Biochemist: This site on a Caudoviricetes single-stranded DNA binding protein mixes greasy side chains with charged ones and exposed backbone. How does a minibinder cover the first while satisfying the rest?

The target: MEKLSFTGHRPQYLGGFSPEAKRRLYTFAHRRLLRLETDTEIWVGCALGFDMAIATAAIEQGHRVVSCLPFPGFNKLWKISSVFELDGLLNKSHEVHIVTSKEDWVHMDGQEVFALNKRNHFMVDNTDRLVALCCGAPSGTQNCIDYAYKNGKSIEHWWKDWQRFNERNKIKARK

The starting binder: MKKYEYIVYYFPGKDDDGEVKYVVILLIPPVSKPNKYKVFVKTVDTKEDAEKLVEKLRELVESLN

Co-folded model of the target and the binder:
């Protein structure tokens, strides 16, 4: 069984927060996942955007999903509908990890970036390779890519596939 | 004898109108599968109500341990 970690941009880099943008991202994720062996185990960080699209599509396709959270309350100030969506995803996940410890949570205010990076590194460390949806901008996603590279993990980049997917949709929409 | 390692907490979230409400979460693993949490989620109107619900949920789980 191959284990894949997924890392990618938040919605603002992926067409925004509209239902149409979310549906497009989900459709992309769904089609890309169909290329994987059916017994591939999918690891996600549960951030809005690419992570949620991958997790949702992977569960629908019957993959084992491992969800990795940086700390309790990492999703504060999310729309409540998104919180409930994550709740449903976590209940369908094969495993759920909260990567930081109770000792870390006492000091979490001001340490969120450290916890997010620790979550990403935990995912990379426990999987065979990384799939990334990143335009190359400095980001937590780029940090995850750099970590995977330094640790000898294979990295598959889907950004060009995302761009081609969107170009094809523009052509279809003009019809 | 193994006790449940549960996690209970709350945080602010935004409703459809953009108003702040409080989300209360309880994570309980089954005794036989400590890495597979069951998630209970409920929203309440105030921070005080969230704190009260967190304490009630903590008390409930501790009574089972």
């Amino acid at each position: 069984m191959e284990k894949l970690s997924f890392t990618g941009h938040r919605p603002q880099y992926l067409g925004g927060f509209s239902p149409e943008a979310k549906r497009r991202l989900y459709t992309f994720a769904h089609r890309r996942l169909l290329r994987l062996e059916t017994d591939t185990e999918i690891w996600v960080g549960c951030a809005l955007g690419f992570d949620m699209a991958i997790a949702t599509a992977a569960i629908e396709q019957g993959h084992r999903v491992v969800s990795c959270l940086p700390f309790p309350g990492f999703n504060k100030l999310w729309k409540i509908s998104s919180v409930f969506e994550l709740d449903g995803l976590l209940n369908k996940s094969h495993e759920v990890h909260i990567v930081t410890s109770k000792e870390d949570w006492v000091h979490m205010d001001g340490q969120e970036v450290f916890a997010l990076n620790k979550r990403n590194h935990f995912m990379v460390d426990n999987t065979d390779r990384l799939v990334a949806l990143c335009c190359g901008a400095p980001s937590g996603t780029q940090n995850c890519i750099d970590y995977a590279y330094k640790n000898g993990k294979s990295i598959e980049h889907w950004w060009k596939d995302w761009q081609r997917f969107n170009e094809r949709n523009k052509i279809k929409a003009r019809k | 004898m193994k006790k449940y390692e549960y996690i209970v907490y709350y945080f602010p979230g935004k409703d459809d109108d953009g108003e702040v409400k409080y989300v209360v979460i309880l994570l309980i693993p089954p005794v036989s599968k400590p890495n597979k949490y069951k998630v209970f989620v409920k929203t309440v109107d105030t921070k005080e109500d969230a704190e009260k619900l967190v304490e009630k949920l903590r008390e409930l789980v501790e009574s089972l341990n």

Structural biologist: It lays a sheet and its loops across the target's helices, strands and loops. Every structure and binding outcome here is computed, not measured.

Biochemist: How do I7V and K38M together change the binder's affinity?

Structural biologist: They erode predicted binding severely. Binder I7, on the first strand, rests against target I98 and W105, while K38, on the third, only grazes target N91. The mutant has no reliable placement. Valine may be too short, but neither change is isolated.

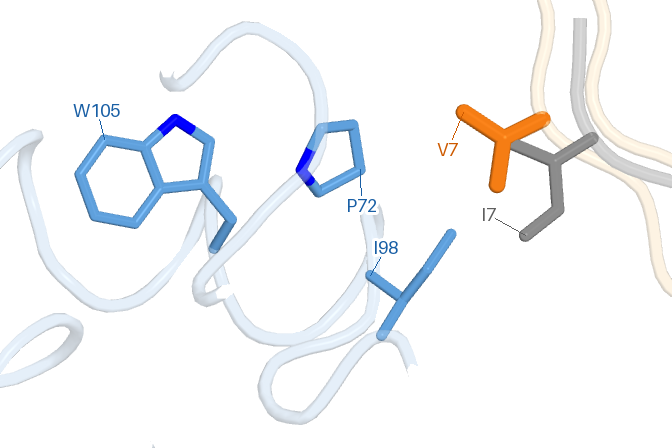
I7V near target P72, I98 and W105, with the old side chain gray, the new orange and target residues blue. Dashes in these pictures mark polar contacts in a single prediction; the discussion ignores those that don't recur across predictions.

Biochemist: Is P12L with K14R likely to gain or lose affinity?

Structural biologist: Likely to lose a great deal, by prediction. On the first strand, P12 touches target K76 and L77 and shares a backbone hydrogen bond with L77; K14's backbone bonds to target W78 and I80. With both changed, no convincing complex forms.

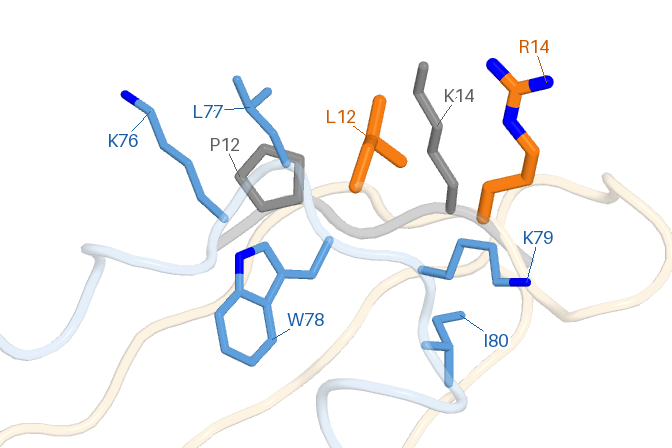
P12L and K14R near target K76, L77, W78 and I80.

Biochemist: Is F11Y expected to enhance or reduce affinity?

Structural biologist: Expected to reduce it sharply. F11, also on the first strand, nestles among target G73, N75, K76 and V83. The tyrosine mutant finds no dependable fit, perhaps because its hydroxyl lacks room or a partner.

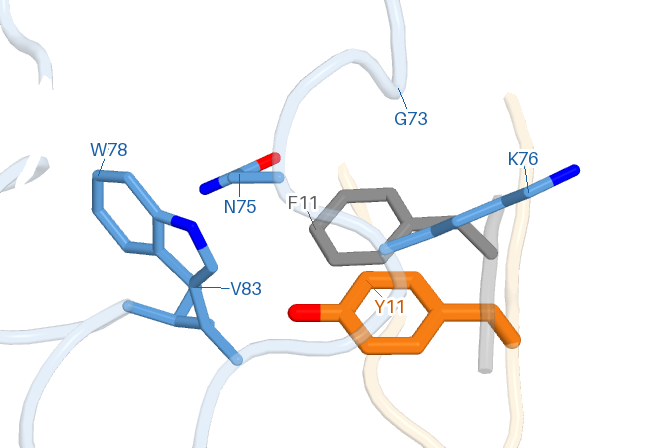
F11Y near target G73, N75, K76 and V83.

Biochemist: Is binding enhanced by K36Y?

Structural biologist: No, predicted binding is essentially unaltered. The loop lysine skims target S93 and H94; tyrosine lies against both and bonds to H94 backbone to backbone. Binder L27 gains target I98, but binder I7 loses W105, so the effects may cancel. We keep the parent sequence.

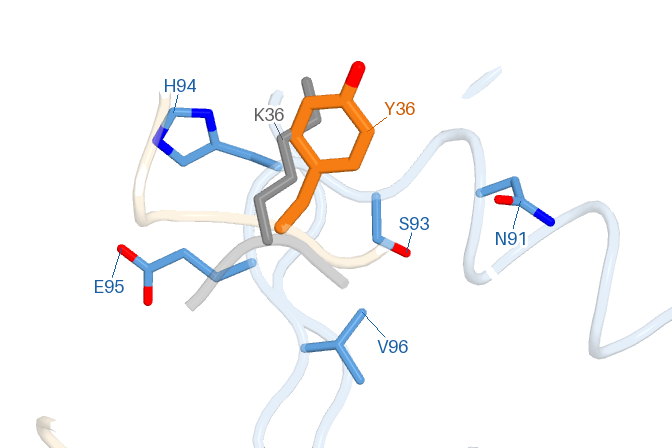
K36Y near target S93 and H94.

Biochemist: Does P12L alone push affinity up or down?

Structural biologist: Far down, in the prediction. Proline's contacts with target K76 and L77 give way to an uncertain placement, so this change does harm without K14R. Proline's ring restricts the backbone, and may hold a shape that leucine cannot.

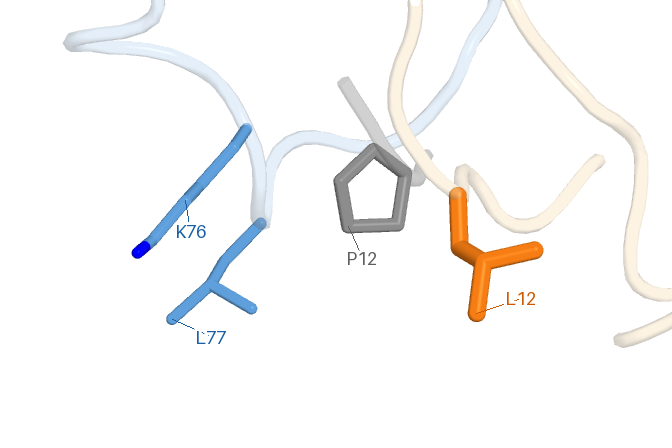
P12L near target K76 and L77.

Biochemist: Would binding suffer with K36E?

Structural biologist: Yes, predicted binding suffers badly. Lysine only brushes target S93 and H94, yet glutamate leaves no credible arrangement. Since neutral tyrosine is tolerated, I suspect the negative charge, possibly repelled by target E95.

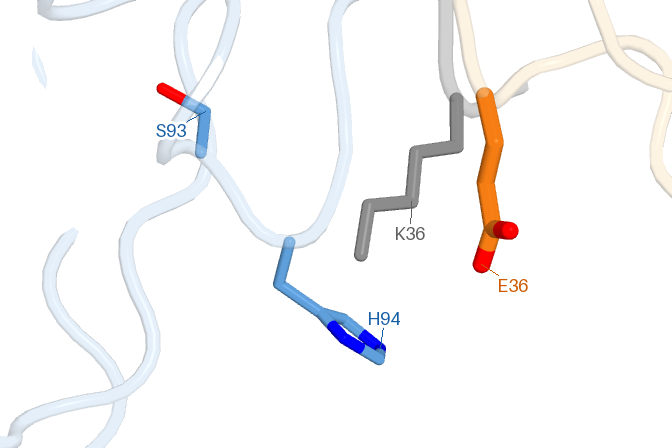
K36E, laid onto the earlier design's pose, near target S93 and H94.

Biochemist: What do I7F and K14R do together?

Structural biologist: They boost predicted binding. Phenylalanine keeps isoleucine's contacts with target I98 and W105 and adds P72 and K102. R14 retains the backbone bond to target I80 but drops that to W78. Binder E5 and Y6 pick up target K102, while binder V39 stops leaning on N91. The larger ring plausibly fills this hydrophobic patch better, though I cannot separate the changes. This becomes the parent sequence.

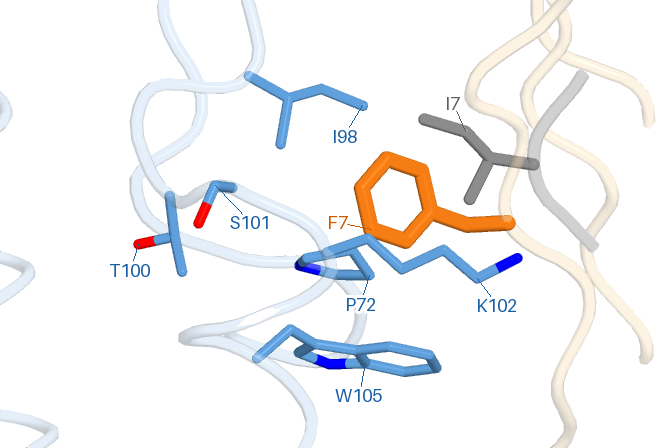
I7F near target P72, I98, K102 and W105.

Biochemist: Is T46S likely to gain or lose affinity?

Structural biologist: Likely to gain, the prediction says. Neither threonine nor serine at this loop position makes lasting contact with the target, and binder F11 loses target N75. The contacts don't explain the gain, but S46 joins the parent sequence.

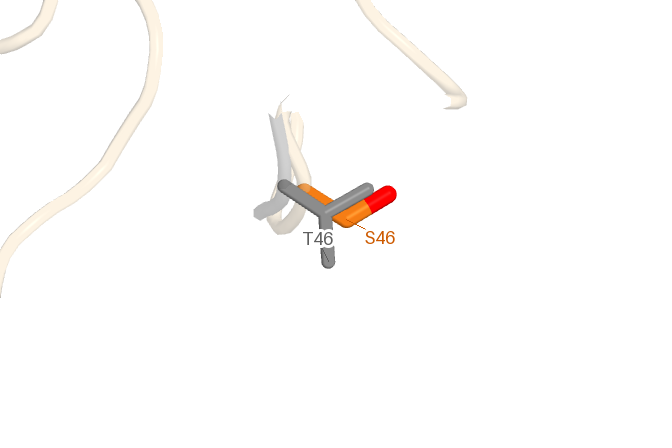
T46S, with no target residue close enough to draw.

Biochemist: Are R14E and K21M together expected to be enhancing or reducing?

Structural biologist: Expected to be strongly reducing. R14's backbone bond to target I80 disappears, and glutamate merely grazes K79 and I80. On the second strand, methionine covers I80 as lysine does. That points toward position 14, without isolating it.

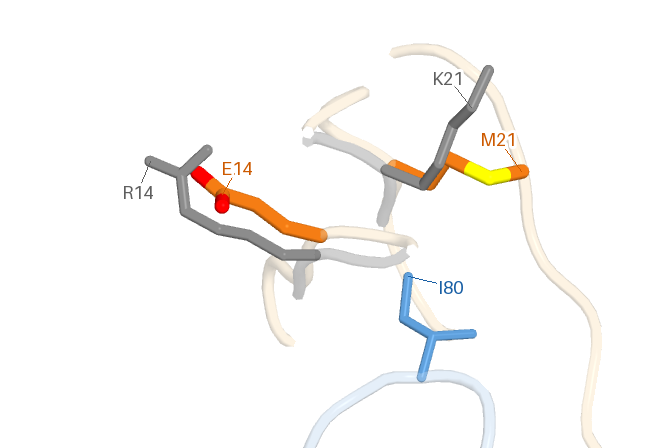
R14E and K21M near target I80.

Biochemist: Is binding enhanced by P12L in the current parent sequence?

Structural biologist: No, predicted binding is greatly diminished. Here proline and leucine alike only brush target K76, so contacts offer no explanation. A role for proline in shaping the backbone would fit every mutant at this position.

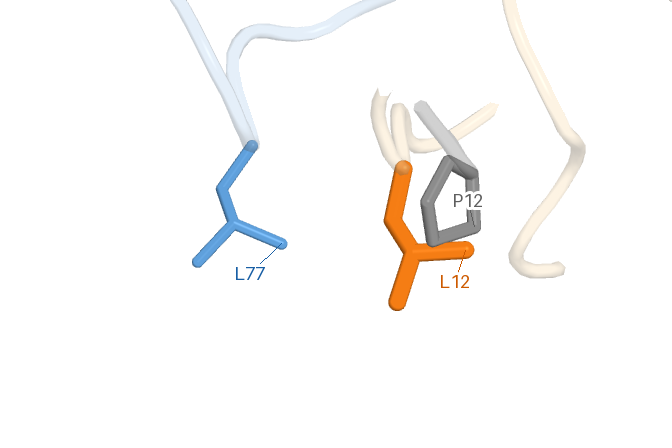
P12L near target L77.

Biochemist: Which way does I28L push affinity?

Structural biologist: Down, as modelled. Neither isomer at this second-strand position steadily touches the target. Binder V39 gains target D87, but binder Y37 loses its backbone bond to target V96. Moving the side chain's branch may shift the neighbouring loop.

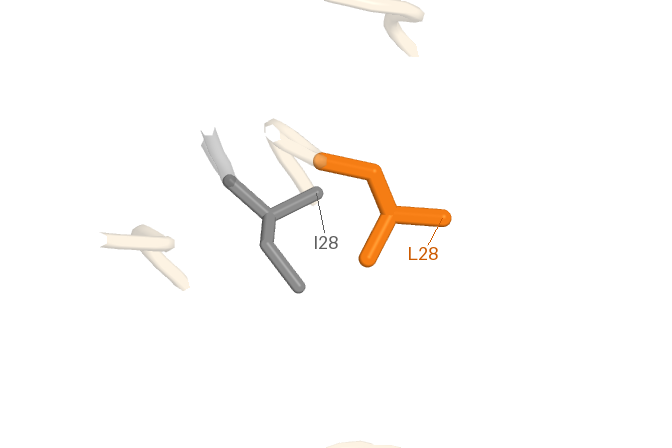
I28L, with no target residue close enough to draw.

Biochemist: If K42L were made, would binding suffer?

Structural biologist: No, it is predicted to hold steady. Lysine and leucine on the third strand both just skim target F84, so the extra hydrophobicity apparently buys little. Binder E5 loses target K102 without evident cost. The parent sequence stays.

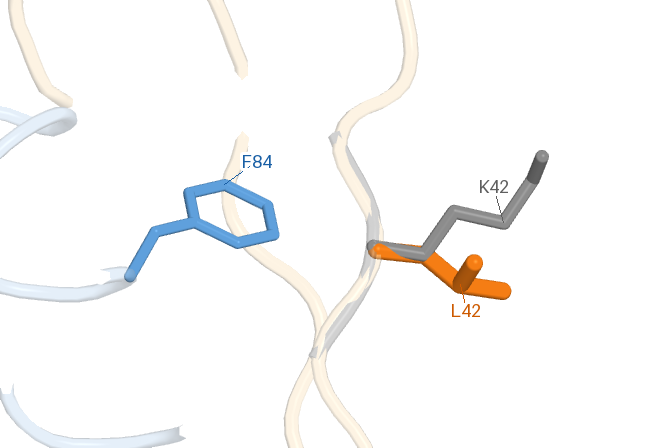
K42L near target F84.

Biochemist: How does L27F change binding?

Structural biologist: It boosts predicted binding. From the second strand, leucine touches target P72 and I98; phenylalanine keeps I98 and trades P72 for L69 and L90. The broad ring probably suits this aliphatic cluster better. F27 enters the parent sequence.

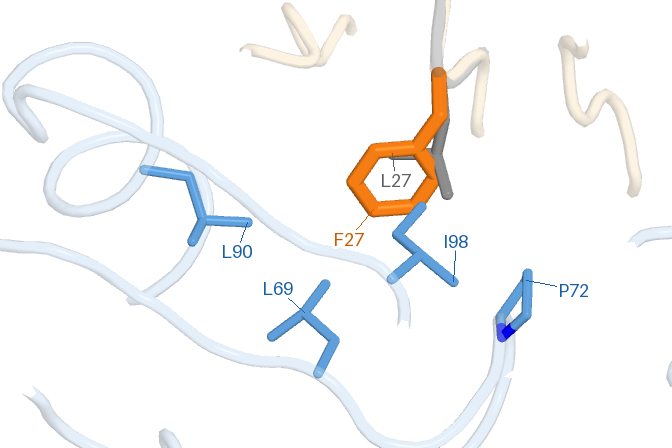
L27F near target L69, P72, L90 and I98.

Biochemist: Is F7Y with V39T likely to gain or lose affinity?

Structural biologist: Likely neither; predicted affinity holds. Tyrosine meets the same target residues as phenylalanine. On the third strand, threonine keeps valine's contact with target L90, adds a hydrogen bond to D87, and bonds to N91 through backbone. Binder E5 swaps its bond to target K102's backbone for a salt bridge, and binder N35 gains a backbone bond to target V96. The polar gains may only repay the cost of shedding water. We keep the parent sequence.

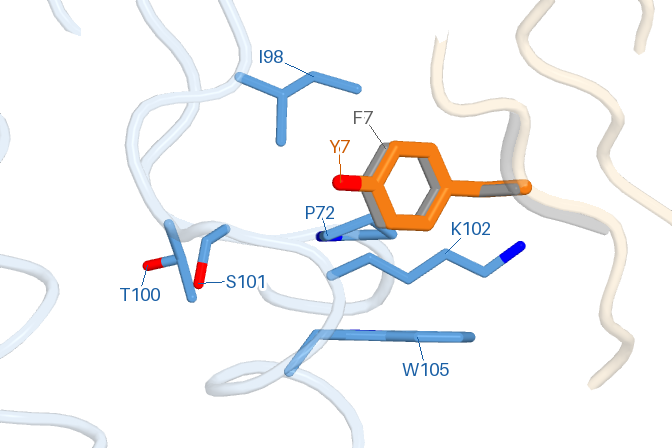
F7Y near target P72, I98, K102 and W105.

Biochemist: Are D15E and P29R together expected to enhance or reduce affinity?

Structural biologist: Expected to enhance it. On the first strand, aspartate hardly reaches target I80, whereas the longer glutamate lies against it. Position 29, on the second strand, makes no steady target contact either way. Binder N35 gains target E95 and a backbone bond to V96, binder K36 bonds to target H94's backbone, and binder E5 lets go of K102. Better reach or a reseated loop could be responsible, so both changes enter the parent sequence with the credit undivided.

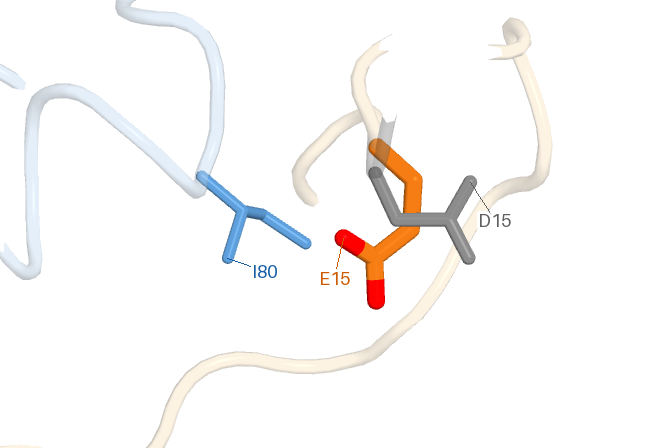
D15E near target I80.

Biochemist: Is binding enhanced by F27Y with N35H?

Structural biologist: No, it is essentially unaltered in the model. Tyrosine keeps target L69 and I98 but exchanges L90 for P72. In the loop, histidine loses asparagine's hydrogen bond to target E95 while still touching E95 and H97 and bonding to V96's backbone. The lost bond seems dispensable here. Neither change is kept.

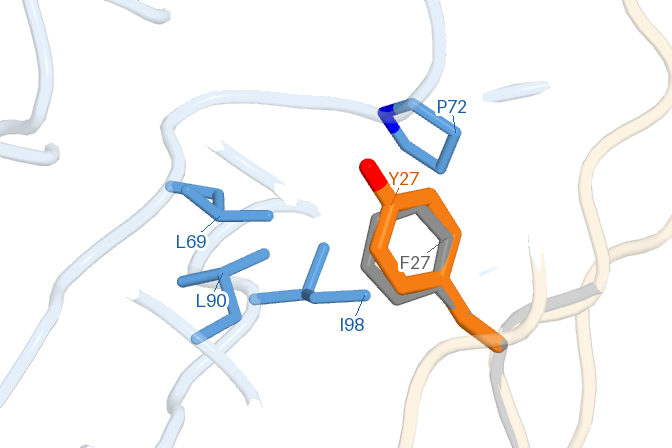
F27Y near target L69, P72, L90 and I98.

Biochemist: And does F27Y alone push affinity up or down?

Structural biologist: Neither direction, the prediction suggests. The ring again swaps target L90 for P72 while keeping L69 and I98. The hydroxyl appears tolerated but unrewarded, so F27 stays.

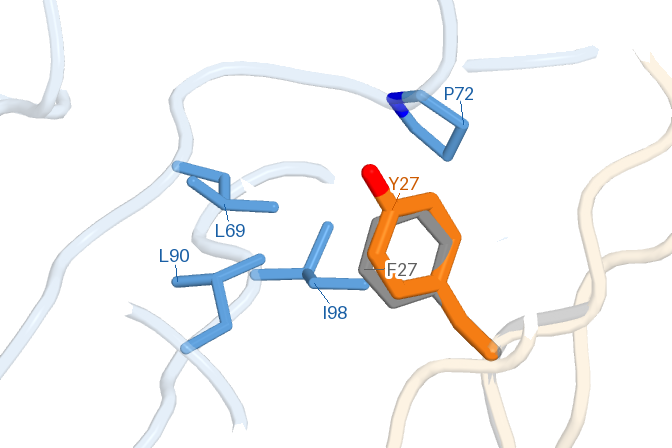
F27Y alone near target L69, P72, L90 and I98.

Biochemist: Which design comes out best overall?

Structural biologist: The one carrying I7F, K14R, D15E, L27F, P29R and T46S. It is predicted to bind far better than the start, with a confidently modelled interface.

Its sequence: MKKYEYFVYYFPGREDDGEVKYVVILFIRPVSKPNKYKVFVKTVDSKEDAEKLVEKLRELVESLN

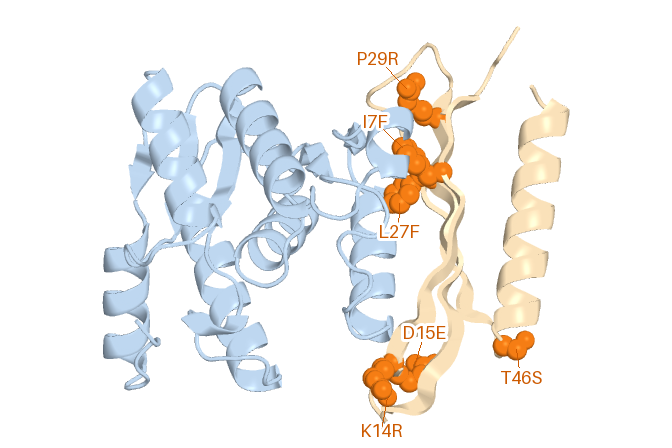
The final complex, target pale blue and binder pale orange, with side chains that differ from the start as orange spheres.

Biochemist: So what does this target want from a binder?

Structural biologist: The predictions favor aromatic rings at binder positions 7 and 27, covering target P72, I98 and W105 and the adjoining L69 and L90; tyrosine serves about as well as phenylalanine. Binder Y9 adds to that cover, F11 meets target K76, and V39, V41 and T43 lay compact side chains along the target helix bearing F84, D87 and L90. Around target I80, the favored design has binder R14's backbone bond and the aliphatic portions of E15, K21 and V23. At the target's strand edge, binder N35 and Y37 pair with V96 through backbone.

The predictions disfavor tyrosine at binder position 11, leucine at 12 or 28, and glutamate at 36. Valine at 7 and glutamate at 14 are suspect too, though each appears only alongside another change.